Designing a nanobody against a RelE/ParE family toxin

Our target is a RelE/ParE family toxin from a cyanobacterial type II toxin-antitoxin system, and our binder is a nanobody. All the structures and binding effects here are computed, and none is an experimental finding.

Target sequence: MIKSFRCKDTEKLYNRVFVKKFSGLERSALKRLRILDSADTLEALANLPSNRLERLKGDRMGQYSIRINDQFRICFLWDDSPYDVEIVDYH

Starting nanobody: QVQLVESGGGLVQAGGSLRLSCAASGSISSFVEMGWYRQAPGKQRELVAAILGEAEPNYADSVKGRFTLSRDNAKNTVYLQMNSLKPEDTAVYYCNVIKSRTYWGQGTQVTVSS

A model of the two together, with the target as the first chain:
């Protein structure tokens, strides 16, 4: 169960509010957000290959990510639940 | 359910080295992630180094090049080799593993004197 969002735009999309920078991404992002929201364990996220679960580096050290598509990922922290969730353009 | 026992902490002069060990009850090959966190007085606990599955170890920028995370599956032990220690590295170091749940060790004190 997602505990918190890092940015308002991600929270808006999660609540099905239009966000210009995510235009066209809504269906795939909501699908991946629901997978994240329903995960009981980090192991469950790791065991779904389409998630492509990763630890992040540099400025995002301490975070994980799961894939939406080739351009966008969901970044988050994990403490028995995902928190500070953010959709990020990953180029 | 999973017990973690850290060892190898202590007092060391700046520029010195320490090797932290974390012995796990049970096979470490079954864990999703293994790593080390540290907490200095008055600061938040921060990730130092972690191995997610079979990926390369991930390091905090402040320790990169000085610390090396490794594991010995036969001994069910995770190591943190800490070289070129600085006073800023002074903290309680916690072993952390993730399986179905997150497990923490009791912590081991590392003190680096100038």
């Amino acid at each position: 169960m997602i505990k918190s969002f890092r940015c308002k735009d991600t929270e808006k999309l999660y609540n099905r509010v239009f966000v210009k920078k995510f235009s066209g991404l809504e269906r795939s992002a909501l699908k991946r957000l629901r997978i994240l929201d329903s995960a009981d364990t980090l192991e469950a996220l790791a065991n779904l290959p389409s998630n492509r679960l990763e630890r992040l580096k540099g400025d995002r050290m301490g975070q994980y990510s799961i894939r939406i598509n080739d351009q966008f990922r969901i970044c988050f922290l994990w403490d028995d639940s995902p928190y500070d969730v953010e959709i990020v353009d990953y180029h | 359910q999973v017990q973690l026992v850290e060892s190898g902490g202590g007092l060391v002069q700046a520029g010195g080295s320490l090797r932290l060990s974390c012995a796990a009850s049970g096979s470490i090959s079954s864990f999703v992630e293994m790593g080390w966190y540290r907490q200095a007085p008055g600061k938040q606990r921060e990730l130092v180094a972690a191995i997610l599955g079979e990926a390369e170890p991930n390091y905090a920028d402040s320790v990169k090049g000085r610390f090396t995370l490794s594991r010995d599956n036969a001994k069910n032990t995770v190591y943190l080799q800490m070289n070129s220690l600085k006073p800023e590295d002074t903290a309680v170091y916690y072993c952390n593993v993730i399986k179905s749940r997150t497990y923490w060790g009791q912590g081991t004190q590392v003190t680096v004197s100038s």

We number sequentially along each chain, without an antibody numbering scheme. The site on the target takes in a helix carrying L42, E43 and A46, a loop running from R52 to G62, and Y64 on a strand. The starting nanobody, our first lead, faces it with all three CDRs and part of its framework.

Mutant 1. The S100N/T102D variant, modelled in complex with the target, is seemingly a far weaker binder. Both CDR3 positions sit at the rim, S100 grazing target T41 and E43, and T102 grazing target W78 and D80. The mutant cannot be placed reliably, so we have no new contacts to read. An aspartate may be unwelcome near target D80.

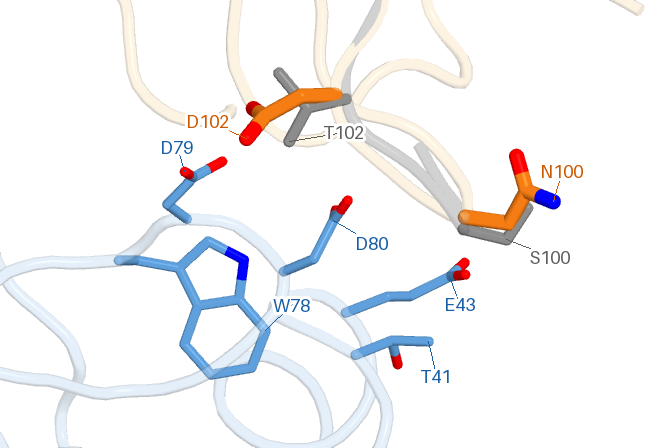
S100N/T102D overlaid on the earlier pose near target T41, E43, W78 and D80, with old side chains gray, new ones orange and target residues blue. The close-ups each come from a single predicted structure, whose polar contacts are dashed; the discussion ignores those that don't recur across predictions.

Mutant 2. If we introduce L52E/N58P/S100D, the prediction is much looser binding. In CDR2, L52 rests against target L53 and E54, while N58 lies on target R55 and M61 and hydrogen bonds to the target's L56 backbone. No dependable complex emerges. The new acids could be repelled by target E54 and E43, and proline could distort CDR2, but we cannot separate these effects.

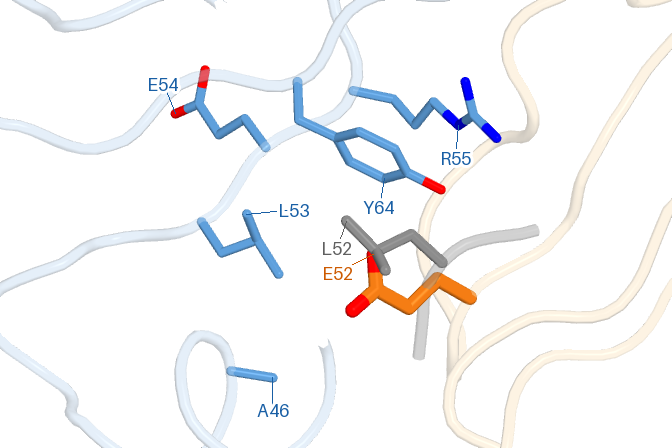
L52E overlaid on the earlier pose, beside target L53, E54, R55 and Y64.

Mutant 3. With E33V/N58Q/R101Q in place, the binder is predicted to fall far short of the current lead. E33, in CDR1, makes a salt bridge with target R55 and a hydrogen bond to target Y64, and valine can do neither. That is a plausible cause, although N58 changes too, as does R101, which brushes target D80 from CDR3. The mutant's docking is too uncertain to tell us more.

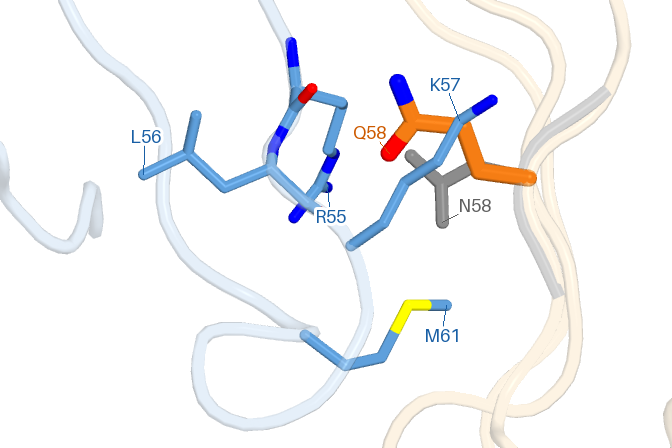
N58Q overlaid on the earlier pose, beside target R55, L56, K57 and M61.

Mutant 4. In the presence of A55R, computed binding appears essentially unaffected. This CDR2 alanine has no lasting contact. The arginine hydrogen bonds to the target's L53 backbone, and binder E33 now also leans on target R55. Extra contacts need not bring a gain, and we keep the starting design.

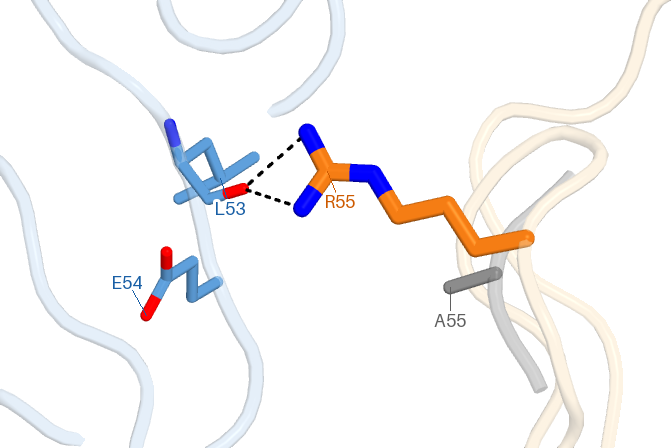
A55R beside target L53 and E54.

Mutant 5. The G53L/I98R variant is modelled as a stronger binder. In CDR2, leucine reaches target A46, where glycine made no steady contact. In CDR3, arginine keeps the isoleucine's contact with target L42 and adds a hydrogen bond to target Y64, despite approaching the positive target R55. Binder K99 also settles against target E43. We cannot divide the credit, and both mutations enter the current lead.

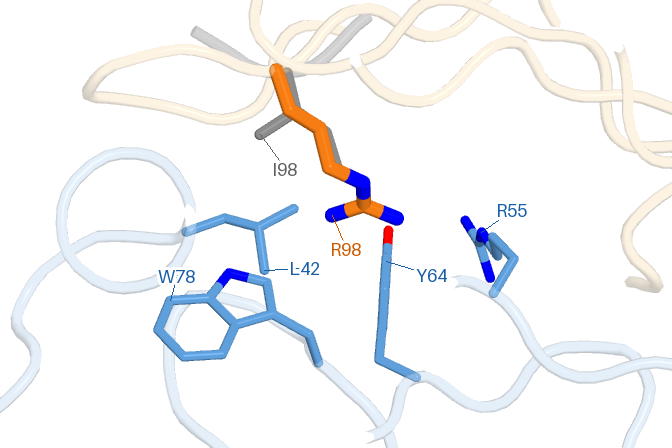
I98R among target L42, R55, Y64 and W78.

Mutant 6. If we introduce V32I/E33A, we can expect much looser binding. V32, in CDR1, lies on target L42, E43 and A46, and isoleucine adds just one carbon. Alanine, though, removes the carboxylate that engages target R55 and Y64. That seems the likelier problem, but there is no trustworthy model of the complex to check.

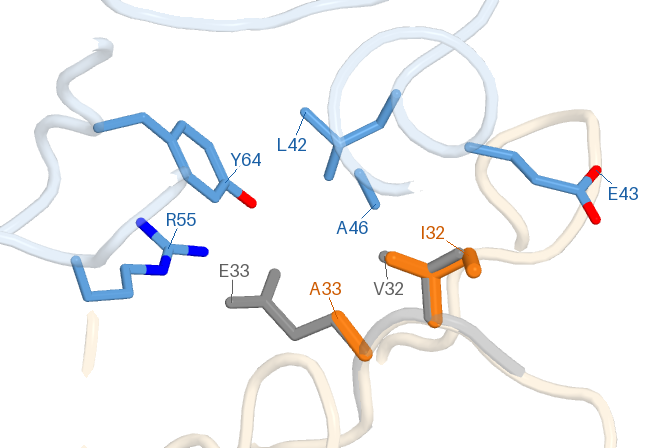
V32I/E33A overlaid on the earlier pose, beside target L42, E43, A46, R55 and Y64.

Mutant 7. With E33Q/K99R/S100Q in place, the binder is predicted to trail the current lead by a wide margin. Glutamine has the shape of E33 without the charge for its salt bridge. The other mutations alter K99, which pairs with target E43, and its lightly engaged neighbour S100. Binding geometry is unresolved, so we can only suspect that the lost charge matters.

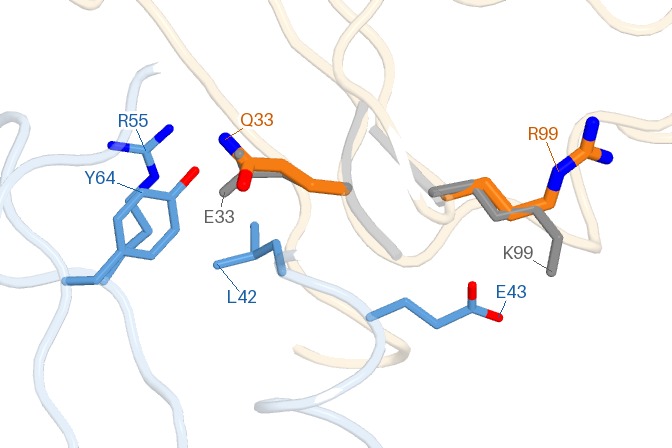
E33Q/K99R overlaid on the earlier pose, beside target L42, E43, R55 and Y64.

Mutant 8. In the presence of N58V, predicted binding is enhanced. Asparagine lies against target R55 and M61, and valine keeps both contacts while adding target K57. Arginine and lysine have long hydrocarbon stems, so together with methionine they probably offer a good surface for a small nonpolar side chain. This mutation stands alone and earns the credit, and we carry it forward.

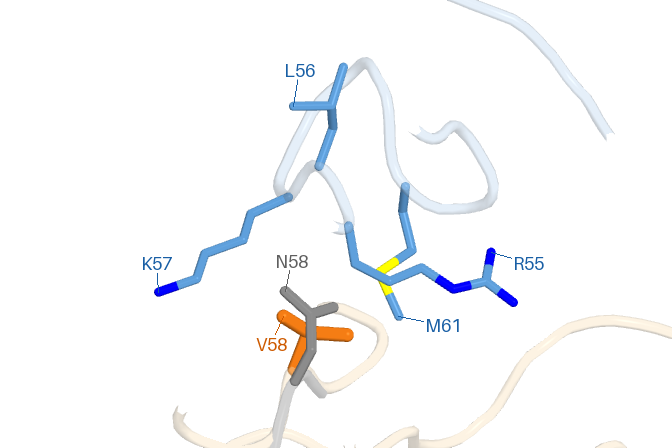
N58V beside target R55, L56, K57 and M61.

Mutant 9. The Y59L/R98H variant, once modelled, is seemingly a weaker binder. Position 59, in CDR2, only skims target M61 with either side chain. At 98, histidine touches target L42 and avoids the charge repulsion with target R55, but lacks the arginine's hydrogen bond to target Y64. The shorter reach may hurt, or Y59 may support the nanobody's own structure.

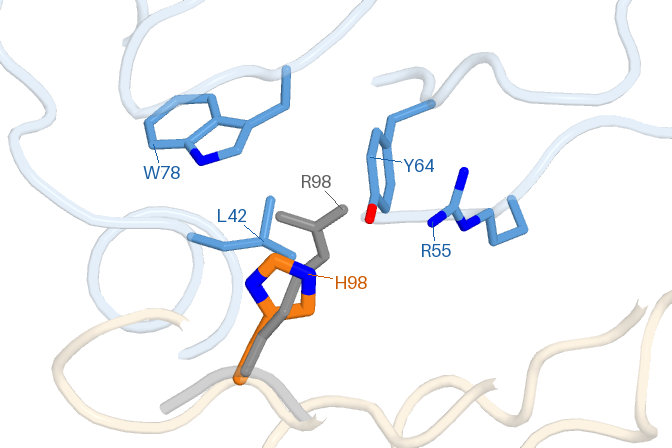
R98H among target L42, R55, Y64 and W78.

Mutant 10. If we introduce L52F/K99Y, what we see in the prediction is far looser binding. L52 now nestles among target L53, E54, R55 and Y64, where a rigid ring may not fit. Tyrosine at 99 removes a positive charge near target E43, though the lysine makes only glancing contact in this lead. With no credible placement of the mutant, either explanation stays open.

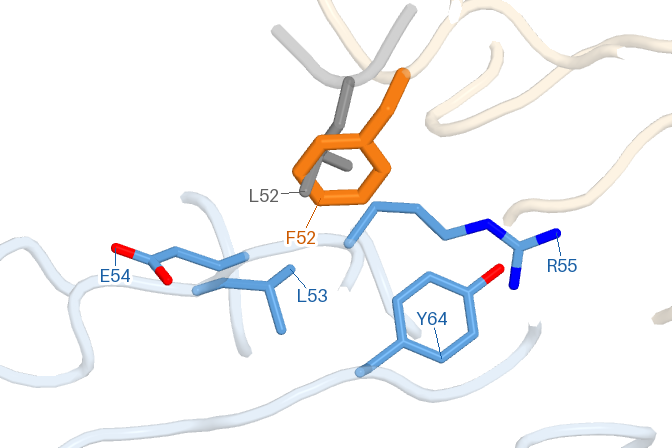
L52F overlaid on the earlier pose, beside target L53, E54, R55 and Y64.

Mutant 11. With V32I/E54K in place, the binder is predicted to outbind the current lead. Isoleucine meets the same target residues as valine, L42, E43 and A46, perhaps more snugly. Binder position 54, in CDR2, has no steady contact before or after, although its new positive charge might suit the target's acidic residues. The contacts do not explain the gain. We keep both mutations, and our suspicion of E33A in mutant 6 grows.

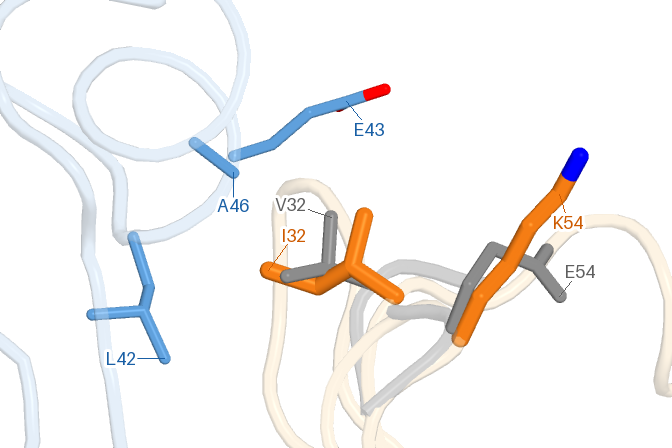
V32I/E54K, with target L42, E43 and A46.

Mutant 12. In the presence of M34V/A55R/T102S, modelled binding appears enhanced. Positions 34 in CDR1 and 102 in CDR3 have no steady target contact in either form. Binder R55 again bonds to the target's L53 backbone, and now also rests on target E54 and forms a salt bridge with it. Binder R98 lies on target L42, losing both its bond to target Y64 and its closeness to target R55. All three mutations go forward, but since A55R alone was neutral earlier, we cannot simply credit it.

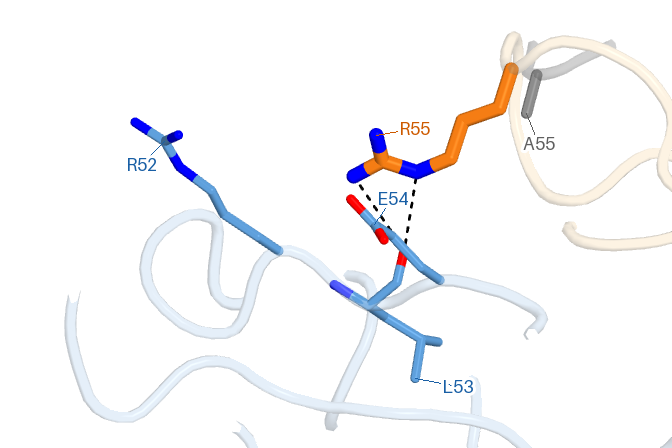
A55R beside target R52, L53 and E54.

Mutant 13. The I32F/R55K variant is modelled as a weaker binder. Lysine retains the backbone hydrogen bond but loses the contacts with target E54. Phenylalanine touches the same helix residues as isoleucine, yet binder L52 loses target Y64 and binder L53 loses target A46. The bulky ring may be prying CDR2 away, though it is not tested alone.

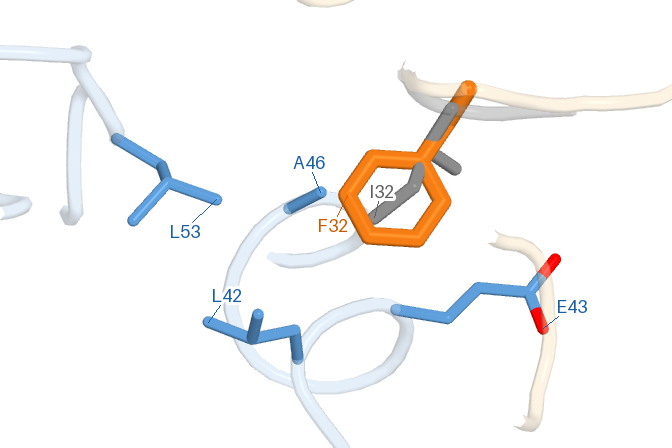
I32F against target L42, E43, A46 and L53.

Mutant 14. If we introduce L53G/R55A, predicted binding holds about steady. These reversions remove the leucine's contact with target A46 and all the arginine's contacts with target L53 and E54. Both side chains therefore look dispensable here, which hints that their partner mutations drove the gains in mutants 5 and 12. The current lead stays, with L53 and R55.

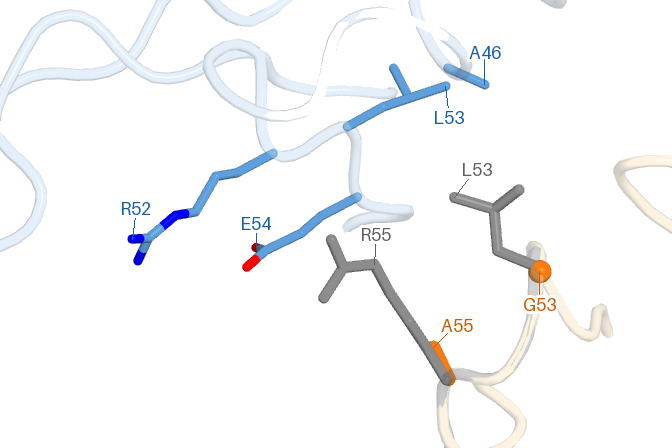
L53G/R55A beside target A46, R52, L53 and E54.

Mutant 15. With E33Y in place, the binder is predicted to underperform the current lead badly. The glutamate lies against target R55 and Y64 and bonds to both. Tyrosine is larger and uncharged, and the model finds no convincing way to dock it. This single mutation fits what we saw with valine, alanine and glutamine: the site seems to need the carboxylate.

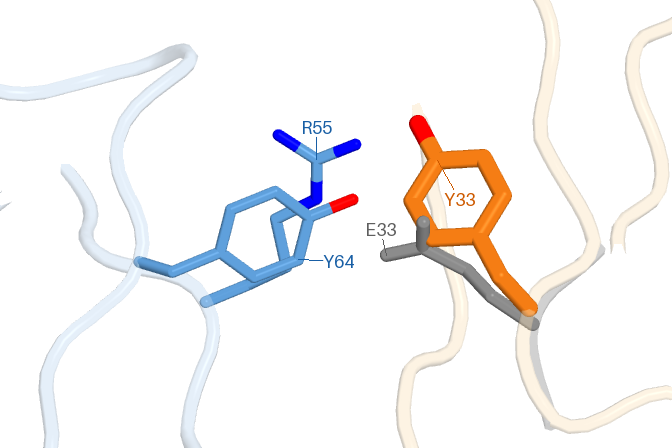
E33Y overlaid on the earlier pose, beside target R55 and Y64.

Mutant 16. In the presence of V58N/Y59D, computed binding appears diminished. Asparagine recovers its hydrogen bond to the target's L56 backbone but gives up target K57, while position 59 still just brushes target M61. As in mutant 8, nonpolar contact seems worth more at 58, though Y59D may share the blame.

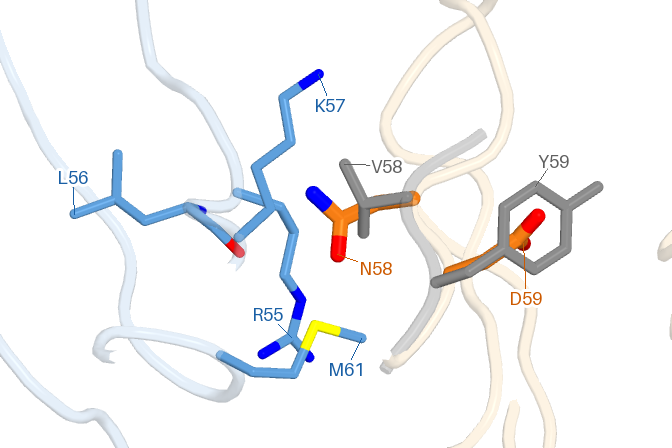
V58N/Y59D beside target R55, L56, K57 and M61.

Our best design is therefore mutant 12, carrying V32I/M34V/G53L/E54K/A55R/N58V/I98R/T102S. Its interface is modelled with confidence, and it is predicted to bind far better than the start.

Final nanobody: QVQLVESGGGLVQAGGSLRLSCAASGSISSFIEVGWYRQAPGKQRELVAAILLKREPVYADSVKGRFTLSRDNAKNTVYLQMNSLKPEDTAVYYCNVRKSRSYWGQGTQVTVSS

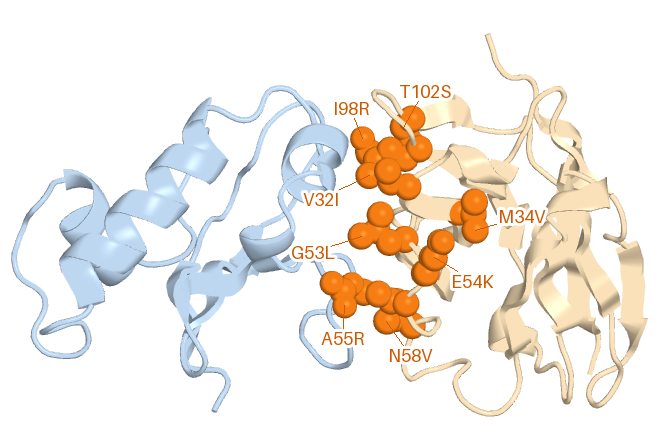
The whole final complex, with the target pale blue, the binder pale orange and side chains that differ from the start as orange spheres.

So what does this target want? Above all, the predictions favor glutamate at binder position 33, engaging target R55 and Y64. Around it, they favor moderately sized aliphatic side chains: I32 on the target helix, L52 between the target's loop and Y64, and V58 on target R55, K57 and M61. Framework Y37 and L47, never varied, also hold target R55. In CDR3, the favored arrangement has R98 on target L42, with K99 and the S100 backbone engaging target E43. Binder L53 and R55 appear optional.

The clearest thing to avoid is replacing E33. On weaker evidence, from combined mutations, the predictions also discourage aromatic rings at 32, 52, 98 and 99, new acids at 52, 100 and 102, and giving up Y59.